# Mutants of a minibinder against a putative bacterial transposase

The target was a putative transposase from bacteria.

Target sequence: MARMARVVIPNYPHHITQRGNRRQETFFIGDDYQAYISLLSNAKKQAGIDVWAYCLMPNHVHLVVVPEHEDSLAVFFRAAHRQYTRRINVREGWRGHLWQERFHSFVMDETYLLGKRPVNPS

Starting binder sequence: PPKLSIAGIGIKGLKDVRILEREVEKQVKIVEKKYGLKVKARIVKNKDGDYEVFFKVVTSNDEKAEKGFMEKPKALILFAKNLDLDEFLPQ

Here is the predicted structure of the unmutated complex.
Amino acid sequence: MARMARVVIPNYPHHITQRGNRRQETFFIGDDYQAYISLLSNAKKQAGIDVWAYCLMPNHVHLVVVPEHEDSLAVFFRAAHRQYTRRINVREGWRGHLWQERFHSFVMDETYLLGKRPVNPS
Amino acid sequence: PPKLSIAGIGIKGLKDVRILEREVEKQVKIVEKKYGLKVKARIVKNKDGDYEVFFKVVTSNDEKAEKGFMEKPKALILFAKNLDLDEFLPQ
Repeated sequence: MARMARVVIPNYPHHITQRGNRRQETFFIGDDYQAYISLLSNAKKQAGIDVWAYCLMPNHVHLVVVPEHEDSLAVFFRAAHRQYTRRINVREGWRGHLWQERFHSFVMDETYLLGKRPVNPS
Repeated sequence: PPKLSIAGIGIKGLKDVRILEREVEKQVKIVEKKYGLKVKARIVKNKDGDYEVFFKVVTSNDEKAEKGFMEKPKALILFAKNLDLDEFLPQ
């Protein structure tokens, strides 16, 4: 679950997750993955986002992104996910939300990337 | 039924792709052995001289695919940081 701007630290990488509706996957055919990646690329310029990594699973996504501004994450994902949802809904004849909930965001630092606290000079 | 998962990781500043190739191969072997997955990886150099690493897994076990991919982004980010690449992380 994404918490608002208090967890956004500009210019630091953030680990983002968001899941699809439990009754349906978010990626259905190979072209869906490419469409999603293209929409990320289109949205990053306006939002001030650098995408370092992504992992696209059938029913959810993980990304590592660097926001330039406190609102960059919200702007980025609103743009990309609304357009992707529209693409899927039009094709399938569906209405409503493809993504089950708001994205979850966590700032990444050296401790998070290592998975534990550093101990002495190792 | 088996389903596709993909991942992509950007690597900036690296001049010698052989270092990256060795690390990717190592991380792929770790994931394949630990989770019983088959992982295809590909490295592409873009026009700016940066690299992007792509991973593909087809499996019916989403939990294992997720664990393997979560482990790989962190490892490759740490790999780039440890090779003194200019910035996976902002200052």

All structures and binding outcomes described here were computed rather than measured.

## 1. Lys3Met and Glu66Met

Introducing Lys3Met and Glu66Met into the starting binder, the initial incumbent, greatly lowered predicted affinity. Lys3, on the binder's first strand, had formed a salt bridge with target Glu25 and rested against Pro58. Glu66, on its second helix, had hydrogen-bonded to target His62. Methionine preserves neither charge, which may explain why the mutant could not be placed reliably on the target.

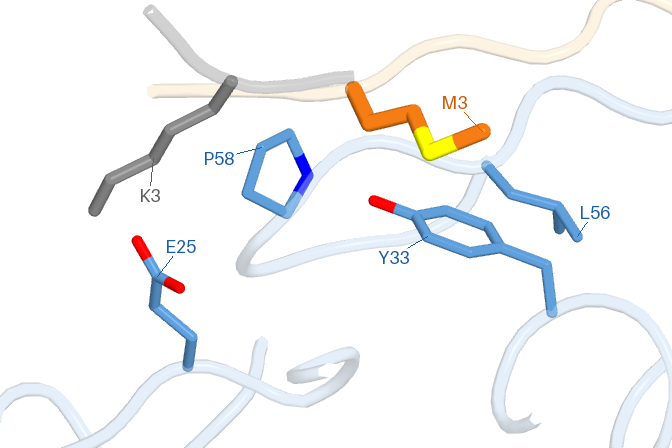
Lys3Met overlaid on the earlier pose, with the old side chain in gray, the new one in orange and target Glu25, Tyr33, Leu56 and Pro58 in blue. Here and below, any dashes link polar atoms that lie close in one sampled model; the text follows the consensus of the predictions, so the two can differ.

## 2. Gly8Pro and Glu66Gly

The mutant carrying Gly8Pro and Glu66Gly was predicted to bind far more weakly. The backbone of Gly8, in the first strand, had hydrogen-bonded to that of target Tyr54. Proline lacks an amide hydrogen and fits strands poorly, while glycine at 66 removes the side chain that reached target His62. Either could account for the lack of a dependable model.

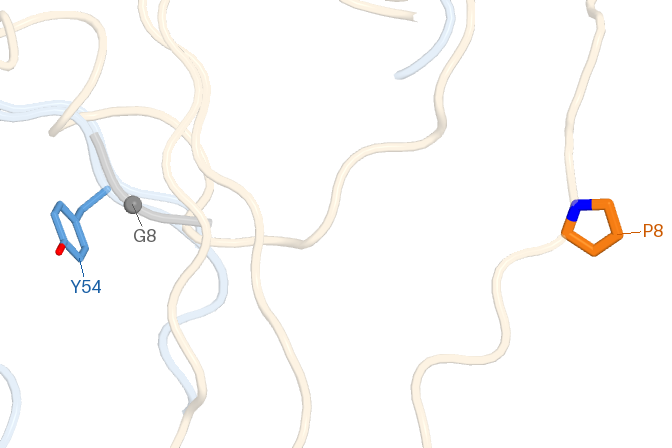
Gly8Pro superimposed on the earlier pose beside target Tyr54.

## 3. Lys3Asn and Leu4Ile

With Lys3Asn and Leu4Ile, predicted binding was sharply reduced. Ile4 kept leucine's packing and backbone hydrogen bond with target Tyr33, but the shorter, neutral Asn3 lost target Glu25 and Pro58. Binder Glu66 also traded its bond to target His62 for contact with Met57, among other shifts. The lost polar interactions are a plausible cause, although neither replacement was tested alone.

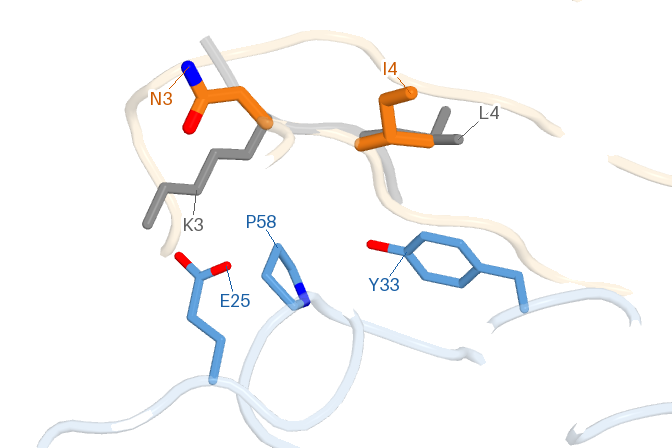
Leu4Ile and Lys3Asn with target Glu25, Tyr33 and Pro58.

## 4. Ser5Leu and Lys12Tyr

Ser5Leu with Lys12Tyr had a strongly negative predicted effect. Ser5 had lain against target Met57, and Lys12, in a binder loop, had paired with the charge of target Asp50. Crowding of the strand or removal of the salt bridge might be responsible, but the modelled complex was too uncertain to tell.

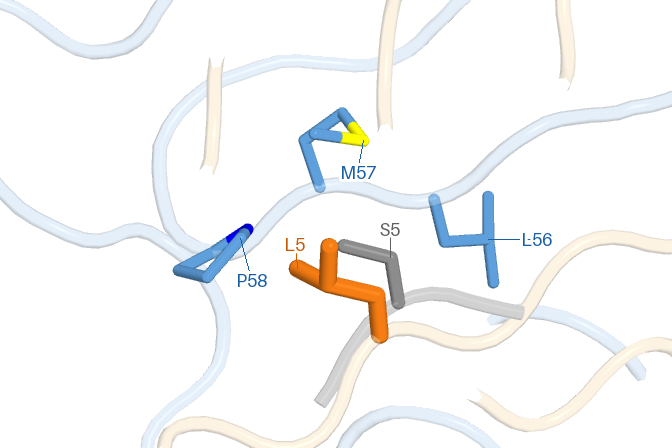
Ser5Leu near target Leu56, Met57 and Pro58.

## 5. Gly8Ile and Lys81Asn

The Gly8Ile and Lys81Asn mutant was far inferior by the score, and its position on the target was unresolved. Lys81, in the second helix, had made no persistent target contact. Suspicion therefore fell on position 8, where a branched side chain could obstruct backbone pairing with target Tyr54.

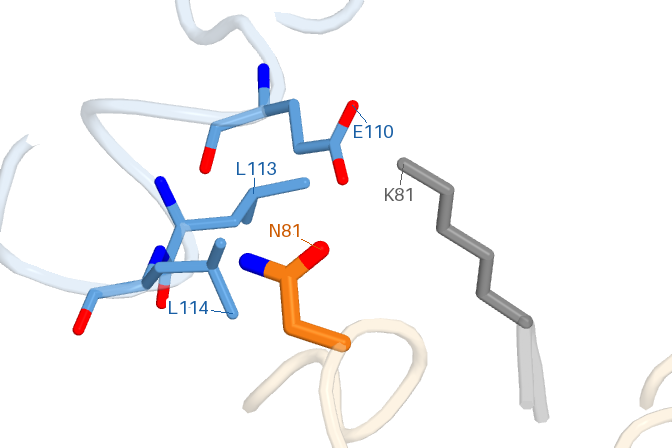
Lys81Asn overlaid on the earlier pose, with target Glu110, Leu113 and Leu114.

## 6. Ala7Val and Ala65Lys

After the replacements Ala7Val and Ala65Lys, predicted affinity was much lower. Ala7 on the strand had sat against target Cys55, and Ala65 on the helix had only grazed target Met57. No trustworthy complex emerged, possibly because larger side chains did not fit where these two elements meet the target.

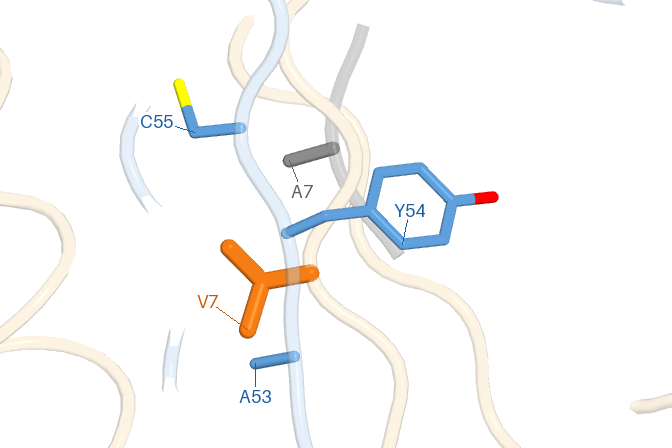
Ala7Val placed on the earlier pose next to target Ala53, Tyr54 and Cys55.

## 7. Asp62Val and Phe69Leu

Asp62Val and Phe69Leu together improved predicted binding, and this mutant became the incumbent. Both lie in the second helix. Asp62 had scarcely reached target Met57, whereas Val62 packed against Pro58, and Leu69 retained phenylalanine's contact with target Cys55. Binder Glu66 gained packing with target Met57, while binder Ile6 lost its packing with Leu56. A less bulky residue at 69 or a nonpolar one at 62 may have seated the helix better.

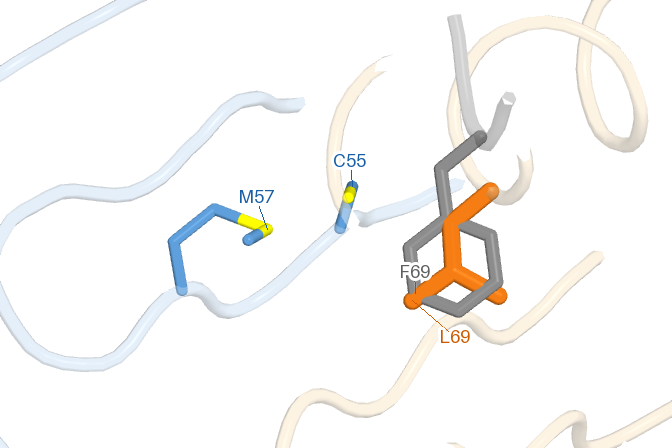
Phe69Leu with target Cys55 and Met57.

## 8. Lys3Arg and Gly8Leu

Adding Lys3Arg and Gly8Leu gave a mutant predicted to bind much more weakly than the new incumbent. Arg3 preserved the salt bridge to target Glu25 but not the packing with Pro58. Leu8 leaned on target Tyr54 without glycine's backbone hydrogen bond, and the binder shifted. This again suggested that a side chain at position 8 disturbs strand pairing.

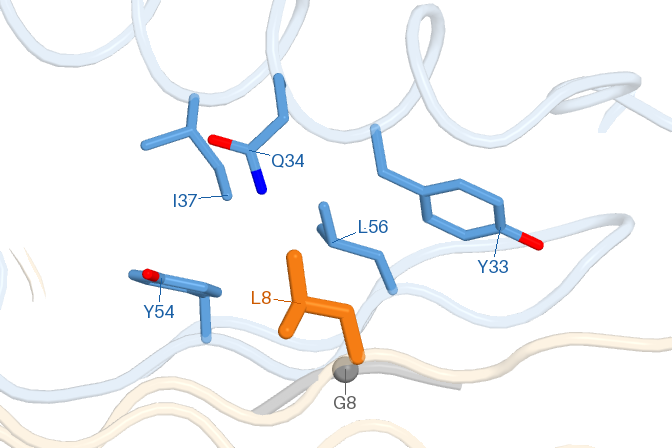
Gly8Leu with target Tyr33, Gln34, Ile37, Tyr54 and Leu56, the old binder superimposed on the new pose.

## 9. Ile9Thr and Gly10Ser

Ile9Thr and Gly10Ser left predicted binding essentially unchanged and were not retained. Thr9 kept isoleucine's contact with target Ala53 and added a hydrogen bond to the backbone of target Trp52. Ser10 lost glycine's backbone bond to that residue, merely brushing it and Val51. The gain and loss may have offset each other, or this end of the strand may matter less.

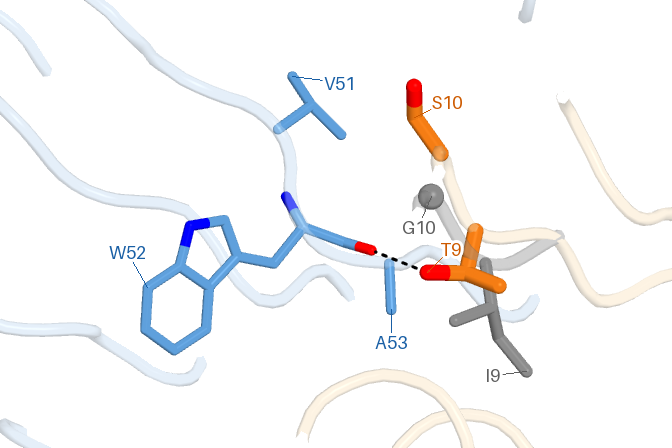
Ile9Thr and Gly10Ser alongside target Val51, Trp52 and Ala53.

## 10. Ile9Lys and Phe54Glu

For Ile9Lys with Phe54Glu, the predicted effect was large and negative. Ile9 had contacted target Ala53, and Phe54, on the binder's third strand, had contacted target Tyr54. The mutant had no well-defined binding mode, perhaps because burying charges at these nonpolar contacts would be costly.

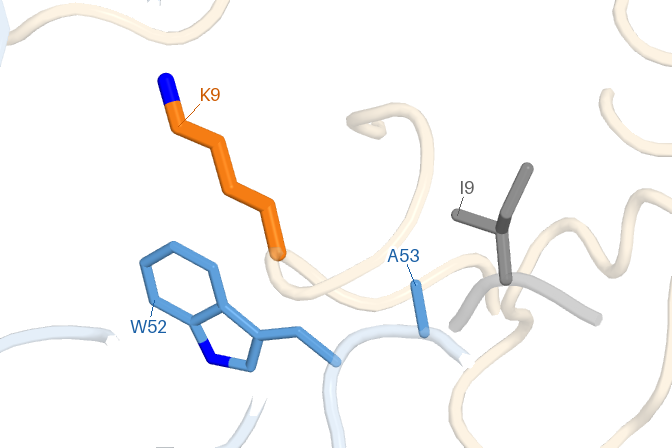
Ile9Lys overlaid on the earlier pose near target Trp52 and Ala53.

## 11. Glu66Asp and Lys74Glu

Combining Glu66Asp with Lys74Glu made predicted affinity far lower. In the incumbent's second helix, Glu66 touched target Met57 and hydrogen-bonded to His60 and His62. Lys74 lay against target Tyr112 and Leu113 and bonded to the Tyr112 backbone. Aspartate shortens the reach at 66, and glutamate at 74 reverses the charge and removes a hydrogen-bond donor. Without a reliable structure, the two effects could not be separated.

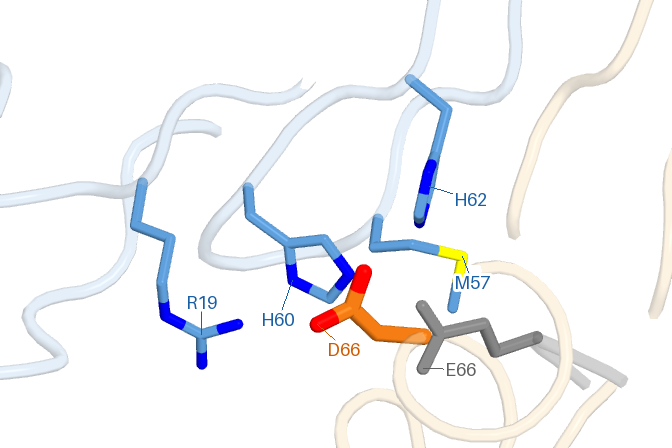
Glu66Asp set on the earlier pose among target Arg19, Met57, His60 and His62.

## 12. Leu4Asp and Lys74Glu

Leu4Asp paired with Lys74Glu was likewise far inferior by the score, and the binder's placement was uncertain. Leu4 had packed against target Tyr33, an aromatic surface poorly suited to a small carboxylate. Lys74Glu was shared with the preceding mutant, which made it suspect, although each partner replacement could also have done harm.

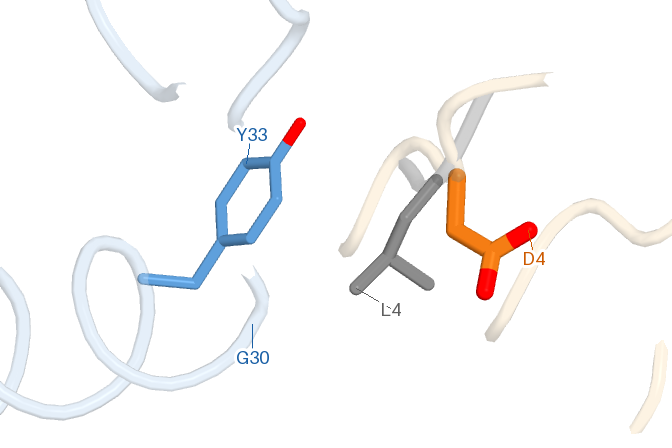
Leu4Asp with target Gly30 and Tyr33.

## 13. Pro73Leu and Glu87Leu

The mutant bearing Pro73Leu and Glu87Leu was predicted to bind more tightly and became the incumbent. Pro73, within the second helix, had made only marginal contact with target Ala53, whereas Leu73 packed against both Ala53 and Cys55. Loop residue Glu87 had lacked a stable partner, but Leu87 reached target Trp52.

The binder also moved. Its Ile6 gained packing with target Tyr54 and Leu56, and its Leu89 with Leu40. In exchange, binder Gly10, Lys12 and Leu78 lost their interactions with target Trp52, Asp50 and Leu114, respectively. Added hydrophobic burial, perhaps with a more regular helix, seems to have outweighed those losses, though neither leucine can be credited alone.

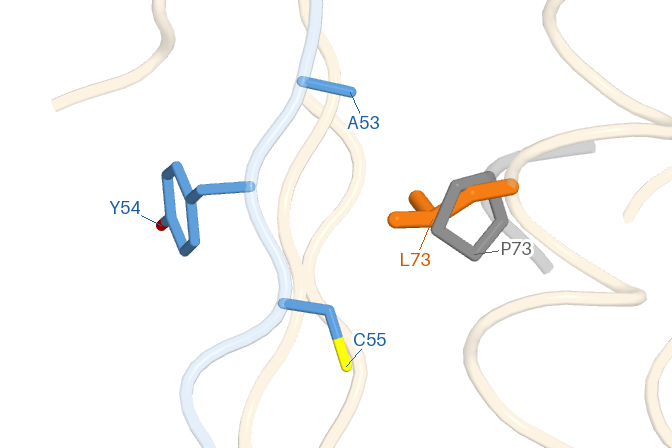
Pro73Leu beside target Ala53, Tyr54 and Cys55.

## 14. Lys29Arg and Leu87Met

With Lys29Arg and Leu87Met, predicted affinity stayed about the same, so the incumbent was kept. Position 29, in the first helix, made no lasting target contact with either side chain. Met87 covered target Trp52 as leucine had, although binder Lys81 lost contact with that residue. Either hydrophobic side chain appeared adequate there.

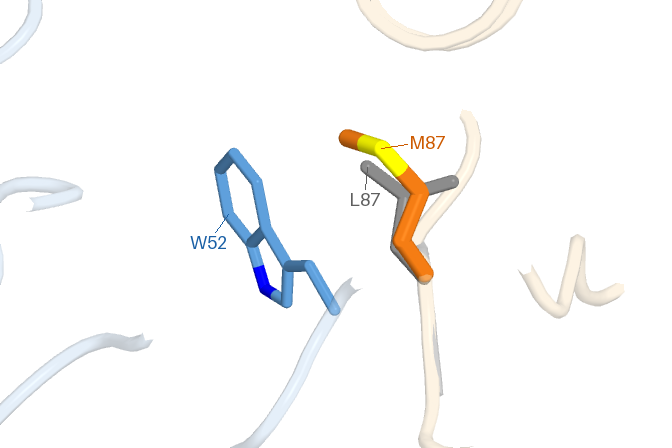
Leu87Met next to target Trp52.

## 15. Gly8Pro and Met70Lys

Gly8Pro and Met70Lys severely reduced predicted binding, leaving no credible model of the complex. Proline again threatened the backbone bond to target Tyr54. Met70, in the second helix, had nestled among target His15, Cys55 and His62, where lysine would probably have to bury its charge. The proline alone might have sufficed, so the cost of Lys70 remained unclear.

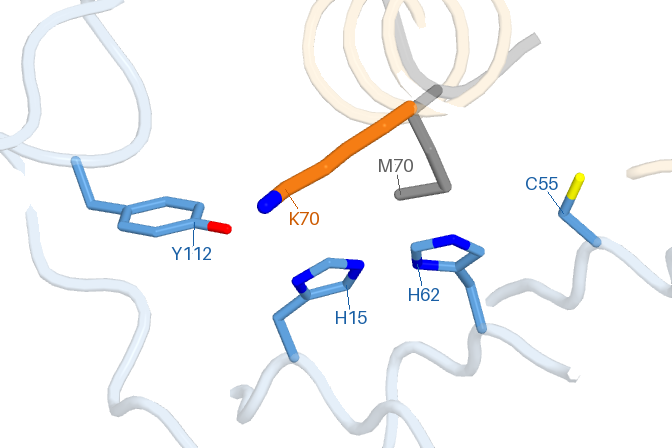
Met70Lys with target His15, Cys55, His62 and Tyr112.

## 16. Ser5Tyr and Phe54Val

The Ser5Tyr and Phe54Val mutant was inferior by the score. Tyr5 kept serine's contact with target Met57 and extended to Pro58, while binder Val54, like the phenylalanine before it, only skimmed target Tyr54. However, binder Ile6, Val62 and Leu73 lost their packing with target Tyr54, Pro58 and Cys55, respectively. The large ring at position 5 may have displaced the neighbouring helix, or the smaller Val54 may have loosened the binder's core.

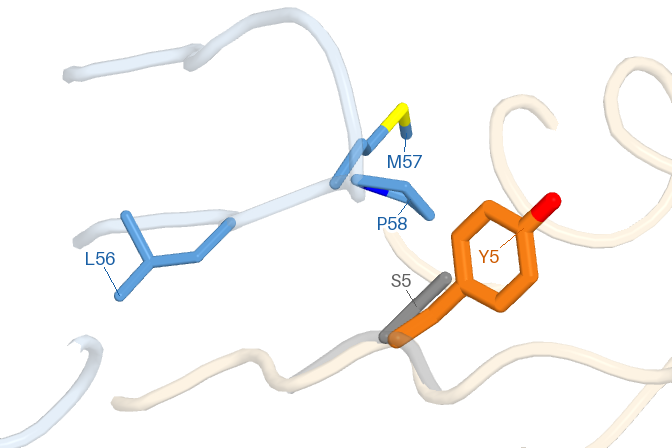
Ser5Tyr near target Leu56, Met57 and Pro58.

## 17. Val62Asp and Glu66Asp

Val62Asp and Glu66Asp had a roughly neutral predicted effect and were not adopted. Asp62 still met target Pro58, and Asp66 preserved the packing with target Met57 and His62 and the hydrogen bonds to His60 and His62. This tolerance pointed toward Lys74Glu as the liability in mutant 11 and Phe69Leu as the useful change in mutant 7, although the background had since changed.

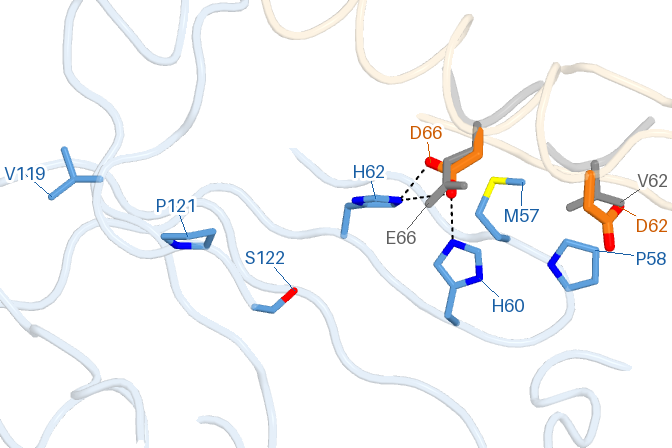
Glu66Asp and Val62Asp with target Met57, Pro58, His60, His62, Val119, Pro121 and Ser122.

## 18. Lys74Phe and Gln91His

Following Lys74Phe and Gln91His, predicted binding was about unchanged, and the incumbent stood. Lys74 had rested on target Tyr112, and Phe74 additionally reached His15, Met108 and Leu113. At the binder's terminus, His91 hydrogen-bonded to target Ser41, which glutamine had hardly touched, and binder Leu78 regained contact with target Leu114. The contacts do not explain why these additions brought no benefit.

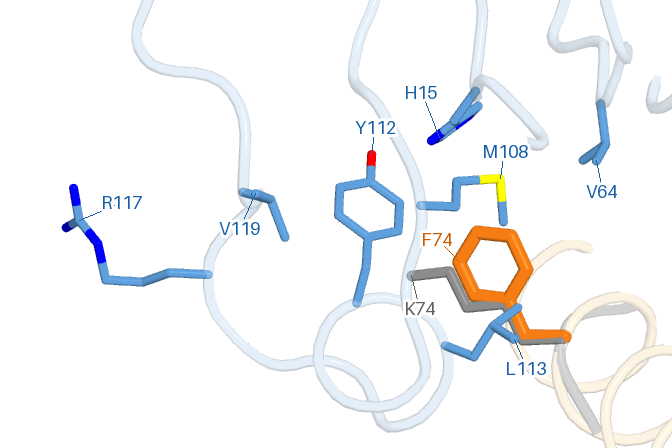
Lys74Phe among target His15, Val64, Met108, Tyr112, Leu113, Arg117 and Val119.

## The final design and what the predictions favor

Mutant 13 was the best overall, carrying Asp62Val, Phe69Leu, Pro73Leu and Glu87Leu. Its predicted affinity was far higher than that of the starting binder, and its interface was modelled with confidence.

Final binder sequence: PPKLSIAGIGIKGLKDVRILEREVEKQVKIVEKKYGLKVKARIVKNKDGDYEVFFKVVTSNVEKAEKGLMEKLKALILFAKNLDLDLFLPQ

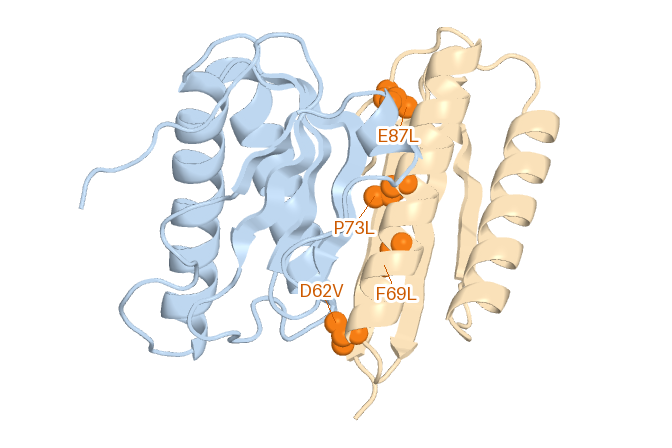
The whole final complex, with the target in pale blue, the binder in pale orange and the side chains that differ from the start as orange spheres.

The predictions favor a binder strand that pairs with the target's backbone, through Ile6 to target Leu56 and Gly8 to target Tyr54. Along it they favor lysine at 3 for target Glu25, hydrophobic residues at 4 and 6 for target Tyr33, and small residues at 5 and 7.

On the second helix, they favor aliphatic side chains at 69, 70 and 73 around target Cys55, and accept either acidic residue at 66 for target His60 and His62. Lysine or phenylalanine at 74 can lie against target Tyr112, and leucine or methionine at loop position 87 can cover target Trp52. Binder Ile77 and Leu89 extend the nonpolar interface, although neither was varied.

The predictions argue against replacing Gly8 with proline or a bulky residue, removing the positive charge at 3, enlarging 5 or 7, placing glutamate at 74, and introducing charges at 4, 9, 54 or 70. Because every mutant carried paired replacements, these preferences for individual positions remain inferences.